The target was a bacterial thioredoxin-dependent peroxiredoxin.

Target sequence: MTSMQDTVGSVPKEGDAAPKFKLPAHPSGMISLDDYLGKKNVILAFYPKDDTPGCTKEMCAFSKDLSQFDEVNTQVLGISCDSVQSHEKFSSKFSLKQPLLADVDGRVGRSYGTVSAGKSTASRKLFVIDKKGVIKHIYEGMPDNDTLLSFVKSLK

Starting minibinder: QPFLSFEEKAERLRELAREIRSPEKRREFERDVRMFERQVREKPGEIDDDDRRDRRDFYEYLLRKVRNQ

Modelled complex:
Amino acid sequence: MTSMQDTVGSVPKEGDAAPKFKLPAHPSGMISLDDYLGKKNVILAFYPKDDTPGCTKEMCAFSKDLSQFDEVNTQVLGISCDSVQSHEKFSSKFSLKQPLLADVDGRVGRSYGTVSAGKSTASRKLFVIDKKGVIKHIYEGMPDNDTLLSFVKSLK
Amino acid sequence: QPFLSFEEKAERLRELAREIRSPEKRREFERDVRMFERQVREKPGEIDDDDRRDRRDFYEYLLRKVRNQ
Repeated sequence: MTSMQDTVGSVPKEGDAAPKFKLPAHPSGMISLDDYLGKKNVILAFYPKDDTPGCTKEMCAFSKDLSQFDEVNTQVLGISCDSVQSHEKFSSKFSLKQPLLADVDGRVGRSYGTVSAGKSTASRKLFVIDKKGVIKHIYEGMPDNDTLLSFVKSLK
Repeated sequence: QPFLSFEEKAERLRELAREIRSPEKRREFERDVRMFERQVREKPGEIDDDDRRDRRDFYEYLLRKVRNQ
């Protein structure tokens, strides 16, 4: 396997089908993209590391606004390369409500282009995925939830 | 411009908070600045690249927020 060349050629773009995933999560065992197909939009929010100030602000903001995302049929999922046990501690410490997915080996992050070859953590990047599993928006950095809510409201 | 330490970034954010005219928006921003400051305090000294990037991301987010006030 030529690790760097393989990842560069497969990075998804807006309009592409979202790479599938099935990962351990806190809370609730295993979560798959297929759980939401035909039912909800998904915001898949990659972040580098539990319990850092930026990641904490981002995840707390999602938790605070979670009912508003629910009102527009949108599931928020956090995802990092931290373990489920780390996610449990992080979630408990800050009373986070959204699921946190554990991509410990970085395989899902590599399929989304958020974990580069030779790296063990995800870049801060988020994907808005519609009910058909299509990537509708890619945002880099810490999002503004009002902007995200406006975008998902515009999805048909 | 010279690069700011994380402590200097925190001081810059506190200075910018004073310029926010809405008391409600200023208090909200100050809460976010305290979250930034707490993490710097809780992990003193040398931090790894992921922690460094996270602090920069948060700082840039807070700068964007105050500029939109």

All structures and binding effects described here were computed, and none was measured.

D32E+Y61K left the binder with far weaker predicted binding than its parent, the starting design. Binder D32 had formed a salt bridge with target K57, while Y61 lay against K57 and M142. The mutant could not be placed reliably, but trading a ring for a positive charge beside a target lysine was a plausible liability.

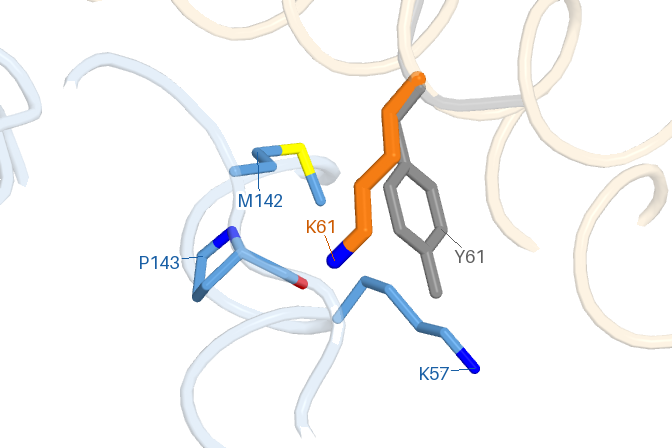
Y61K overlaid on the parent's pose near target K57, M142 and P143, with the old side chain gray, the new one orange and target residues blue. These views use one predicted model apiece and draw its polar contacts as dashes; the description keeps to bonds found in a majority of the models.

For E42W+K43E+D54E+F58D, predicted affinity fell sharply and the binding mode became uncertain. Binder D54 had hydrogen-bonded to target T52 and the G54 and C55 backbone, and paired with R124. Its helix 3 neighbor F58 had covered target P53, G54, K57 and M142. Lengthening the aspartate and putting charge on that largely nonpolar patch may have outweighed any relief of repulsion between binder K43 and target K49.

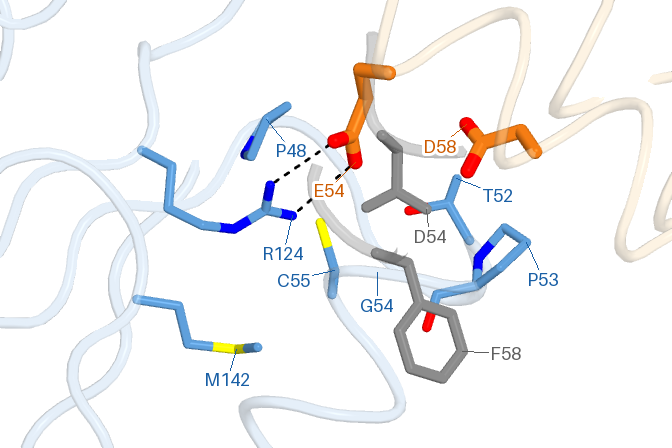
D54E and F58D with target T52, P53, G54, C55, R124 and M142.

With D57E+Y61F present, the binder's hold was predicted to loosen greatly. Binder D57 had paired with target R124 and touched M142. Both substitutions were conservative, adding a methylene and removing a hydroxyl, yet no dependable complex emerged. The parent's contacts did not explain so large a loss.

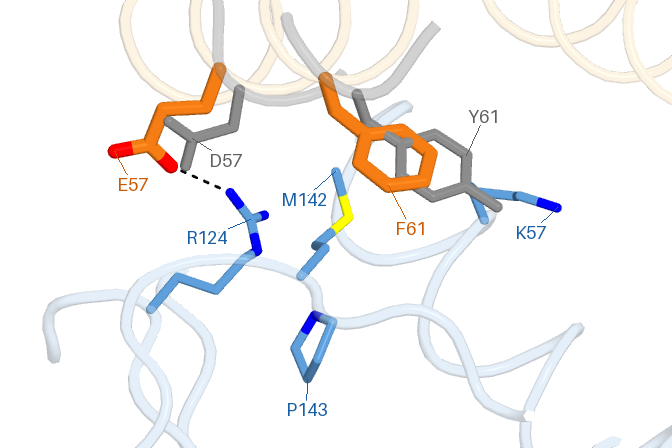
Y61F and D57E with target K57, R124, M142 and P143.

With D51A+R55E+D57L+F58Y, the binder gripped much worse in the prediction and had no settled position. Alanine and leucine could not keep the salt bridges from binder D51 to target K49 and from binder D57 to target R124. Tyrosine also brought a hydroxyl to the patch under F58, whereas R55 had only grazed target P53.

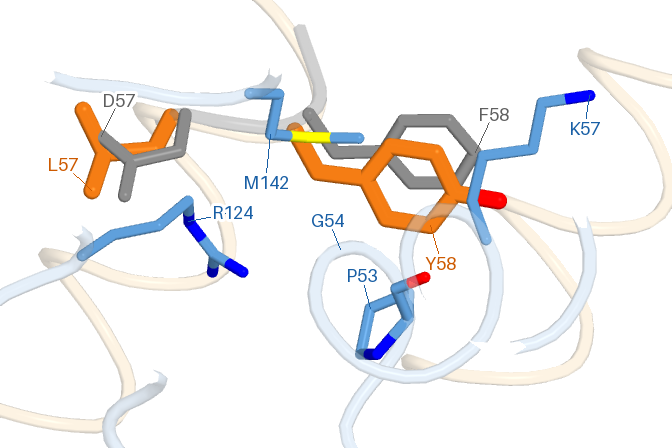
F58Y and D57L overlaid on the parent's pose near target P53, G54, K57, R124 and M142.

Q39N+D51H+D54T+F58M made a far weaker predicted binder, with no trustworthy placement. Threonine lacked the charge that binder D54 had offered target R124, and methionine lacked the flat face of F58, so the center of the interface probably suffered. The binder's Q39 contact with target P53 and D51 salt bridge with target K49 were also at risk.

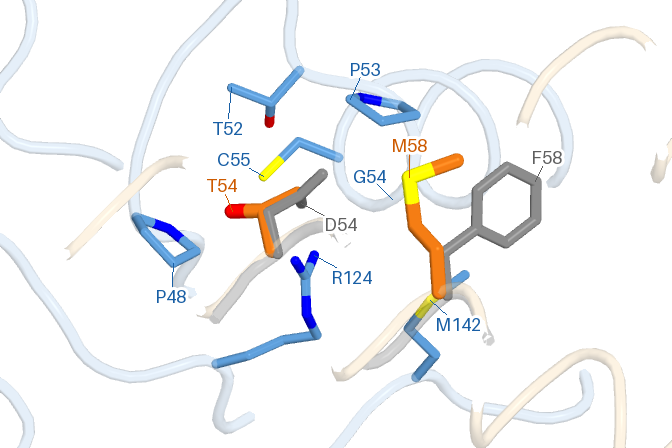
D54T and F58M overlaid on the parent's pose near target T52, P53, G54, C55, R124 and M142.

Q39L+D50N+D51T+R64E greatly lowered predicted affinity and left the complex unresolved. In the parent, binder Q39 had rested on target P53, D50 had hydrogen-bonded to T121, D51 had paired with K49, and R64 had bonded to the M142 backbone. With all these peripheral contacts altered together, no one substitution could be blamed.

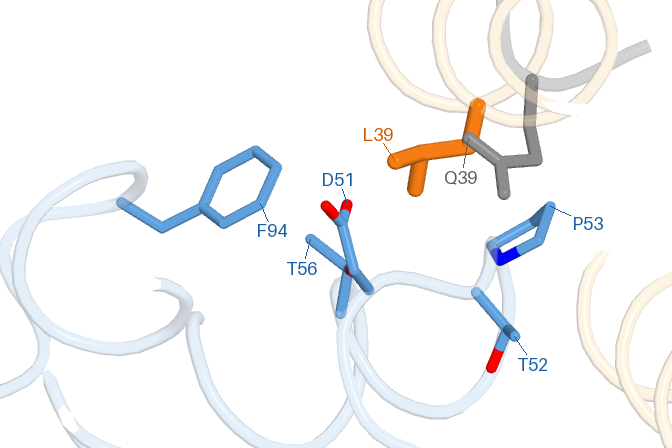
Q39L with target D51, T52, P53, T56 and F94.

With Q39F+D50G present, the hold was predicted to tighten greatly, and this mutant became the parent. On helix 2, F39 spread over target D51, T52 and P53, where glutamine had reached only P53. G50 gave up the hydrogen bond to target T121 and only brushed that area.

Binder D48, D51 and R53 gained contacts with target K49, T52 and P48, respectively. The binder's D51 salt bridge and R64 hydrogen bond disappeared, as did the repulsion at K43. The broad ring may have added coverage, or glycine may have let helix 3 settle closer, but their effects were not separated.

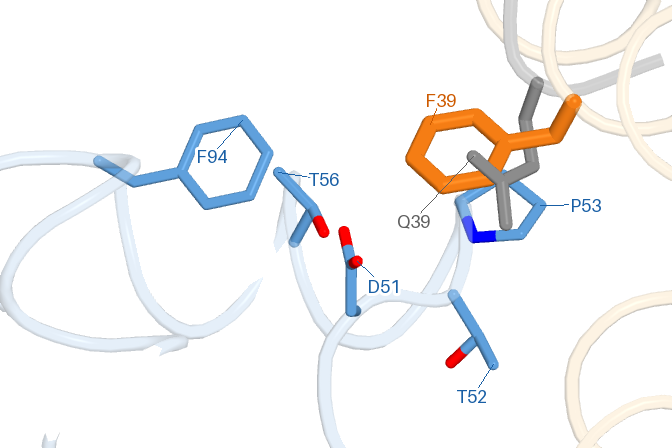
Q39F with target D51, T52, P53, T56 and F94.

With M35E+D54S+F58Q+Y61W, the modelled grip was far worse than the new parent's, and no clear binding mode remained. Binder M35, against target P53 and T56, and F58 had both supplied nonpolar surface that became polar. Serine could not replace D54's salt bridge to target R124, and tryptophan added bulk beside target K57 and M142.

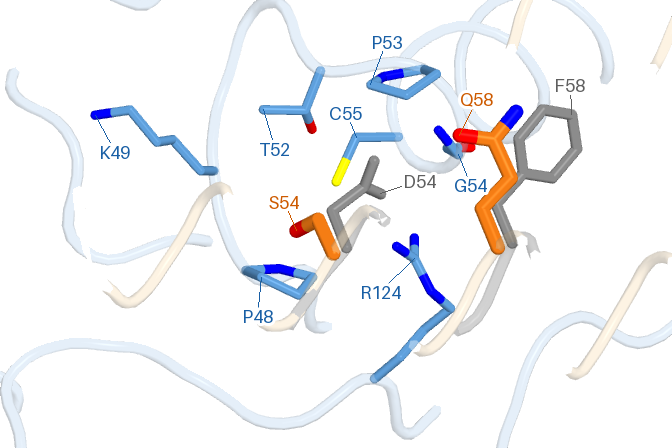
D54S and F58Q overlaid on the parent's pose near target T52, P53, G54, C55 and R124.

D32P+K43I left a much weaker predicted binder that could not be positioned with confidence. Binder K43 had merely skimmed target D51, but D32 had lain against target K57 and balanced its charge. Proline removed that pairing and may also have distorted helix 2.

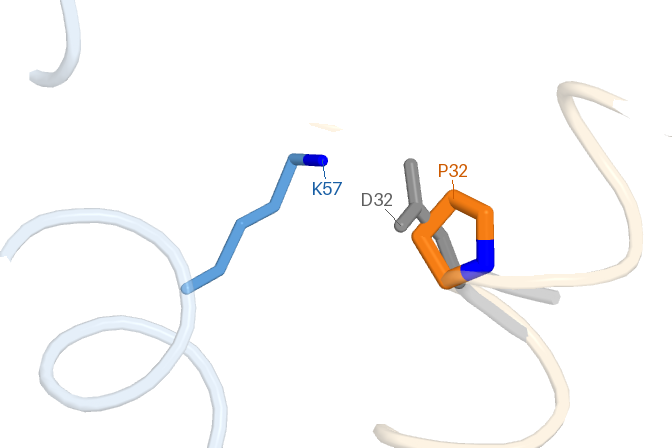
D32P overlaid on the parent's pose near target K57.

For F39M+D57E, predicted affinity dropped steeply. Binder M39 kept the phenylalanine's contacts and also reached target T56 and F94, and E57 still paired with target R124, although binder D51 lost touch with target T52. These contacts did not account for the drop. Both mutants carrying D57E fared badly, hinting that side-chain length mattered there.

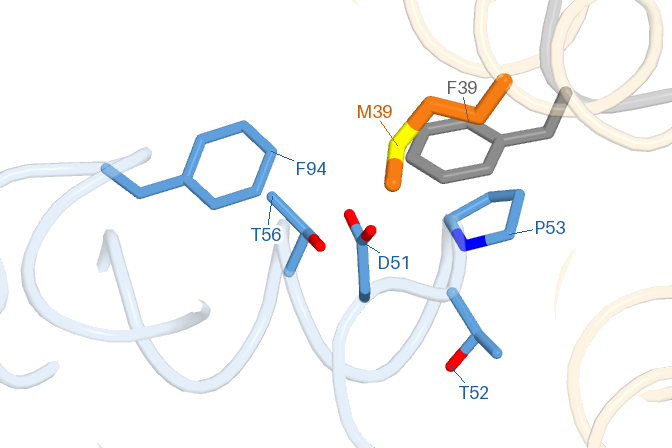
F39M with target D51, T52, P53, T56 and F94.

With F39Y+D48P+D51I+R53E present, the hold was expected to loosen greatly, and the modelled placement was unreliable. Proline removed binder D48's salt bridge to target K49, and glutamate reversed the charge of R53, which had lain along target P48 and S123. Either could have mattered, as could the changes at binder 39 and 51, both beside target T52.

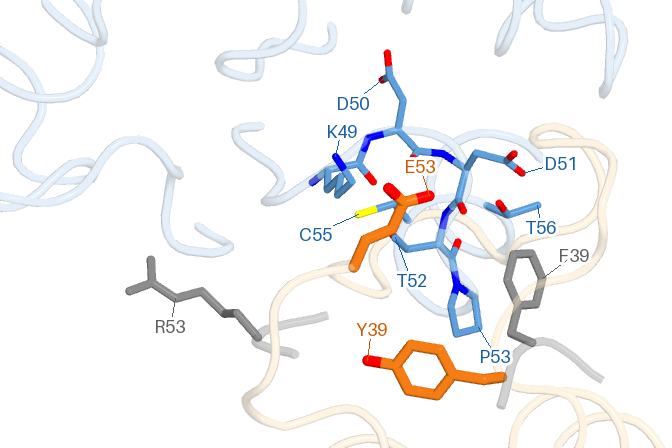
F39Y and R53E overlaid on the parent's pose near target K49, D50, D51, T52, P53, C55 and T56.

With R18P+F39D+D51I+R55W, the binder gripped better in the prediction, and all four substitutions passed into the next parent. Binder I51 touched target K49 as well as T52, plausibly suiting their aliphatic portions. W55 took over arginine's contact with target P53, offering an aromatic face of the kind that often suits proline. Position 18 had no steady target contact before or after.

Binder D39 retained only the P53 contact, so a ring at 39 was not essential in this setting. Elsewhere, binder E28 gained a salt bridge to target K57, K65 no longer sat near that like charge, and D54 lost touch with P53. D51I had also appeared in the preceding, poorer mutant, so it was no guarantee of improvement.

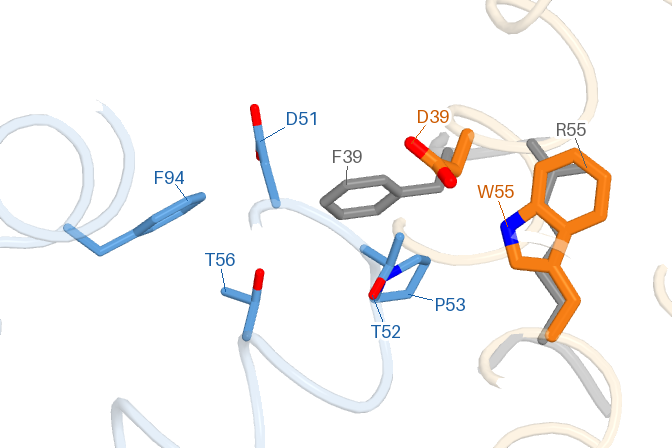
F39D and R55W with target D51, T52, P53, T56 and F94.

E28R+D48L+D49E+R53T made a far weaker predicted binder than this parent. Binder positions 28, 48 and 49 all lost steady contact, giving up salt bridges to target K57 and K49 and a hydrogen bond to T121. Binder R53 had stretched across target P48, T121 and S123, whereas threonine scarcely reached P48. The edges of the interface evidently contributed, at least collectively.

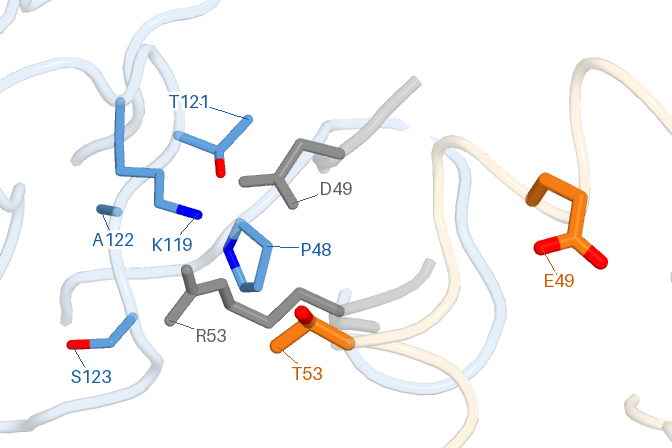
R53T and D49E with target P48, K119, T121, A122 and S123.

Y61V+K65P lowered predicted affinity. Binder V61 still met target M142 but no longer reached K57, and P65 lost the salt bridge that lysine had made with target D144. Proline may also have disturbed helix 3. The loss was milder than the earlier ones, perhaps because the central residues were untouched.

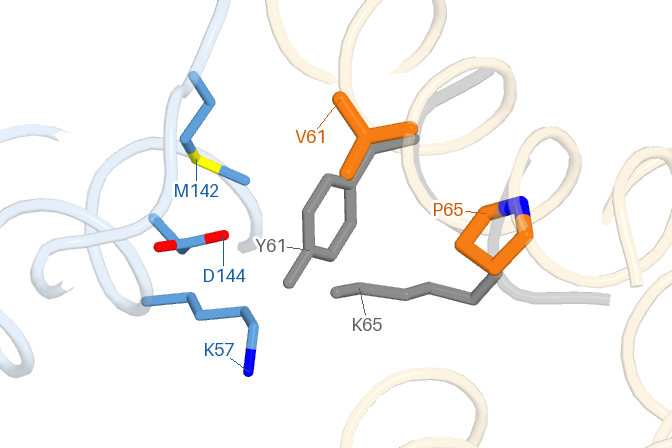
Y61V and K65P with target K57, M142 and D144.

With D49Y+F58S present, the hold was predicted to loosen greatly. Binder Y49 still touched target T121 but lost the hydrogen bond. S58 bonded to the target G54 backbone, yet gave up phenylalanine's coverage of P53, G54, K57 and M142. A new polar bond was probably poor compensation for that surface.

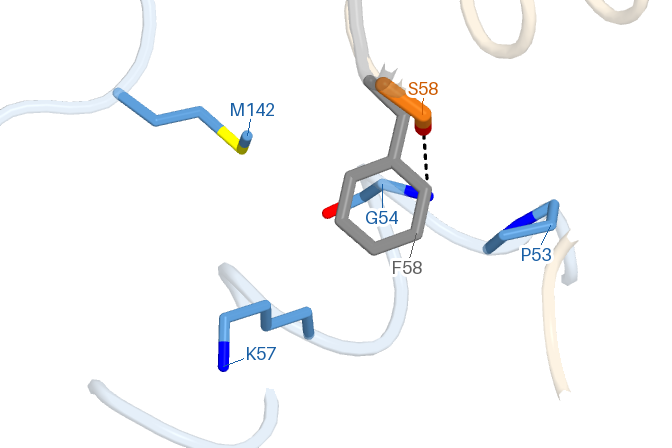
F58S with target P53, G54, K57 and M142.

With D32Y+I51V+D54S+F58A, the computed grip was far worse and the binder's position was in doubt. The substitutions removed the acids facing target K57 and R124 and trimmed the side chains covering target K49, T52 and P53. Losing binder D54 and F58 together was again a likely cause.

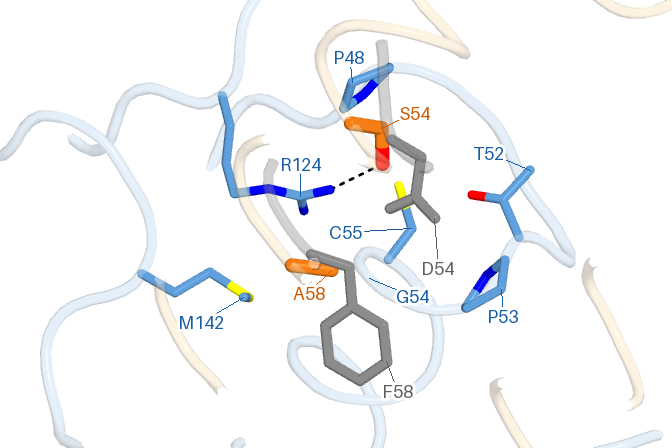
D54S and F58A overlaid on the parent's pose near target T52, P53, G54, C55, R124 and M142.

The best design carried R18P+Q39D+D50G+D51I+R55W. Its predicted binding was far better than the starting design's, and its interface was modelled with confidence.

Final sequence: QPFLSFEEKAERLRELAPEIRSPEKRREFERDVRMFERDVREKPGEIDDGIRRDWRDFYEYLLRKVRNQ

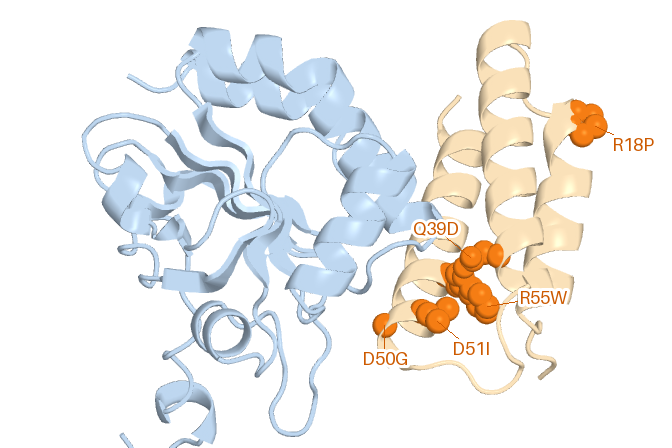
The final complex, with the target pale blue, the binder pale orange and side chains that differ from the start as orange spheres.

Overall, the predictions favored a helix 3 core of short acids and aromatic rings. Binder D54 met target T52, the G54 and C55 backbone and R124, with D57 also pairing with R124. F58 covered target P53, G54, K57 and M142, and Y61 extended that cover over K57 and M142. Every mutant altering these binder positions fared worse, though none isolated a single substitution.

Around the core, the predictions favored nonpolar binder residues, M35 and W55 against target P53 and I51 against K49 and T52, with glycine at 50 and room for variation at 39. They also favored keeping binder E28 and D32 opposite target K57, D48 opposite K49, D49 at T121, the long R53 across P48, and K65 opposite D144. The changes to avoid were lengthening or neutralizing the core aspartates, making F58 smaller or more polar, stripping the edge salt bridges, and putting proline into the contacting helices.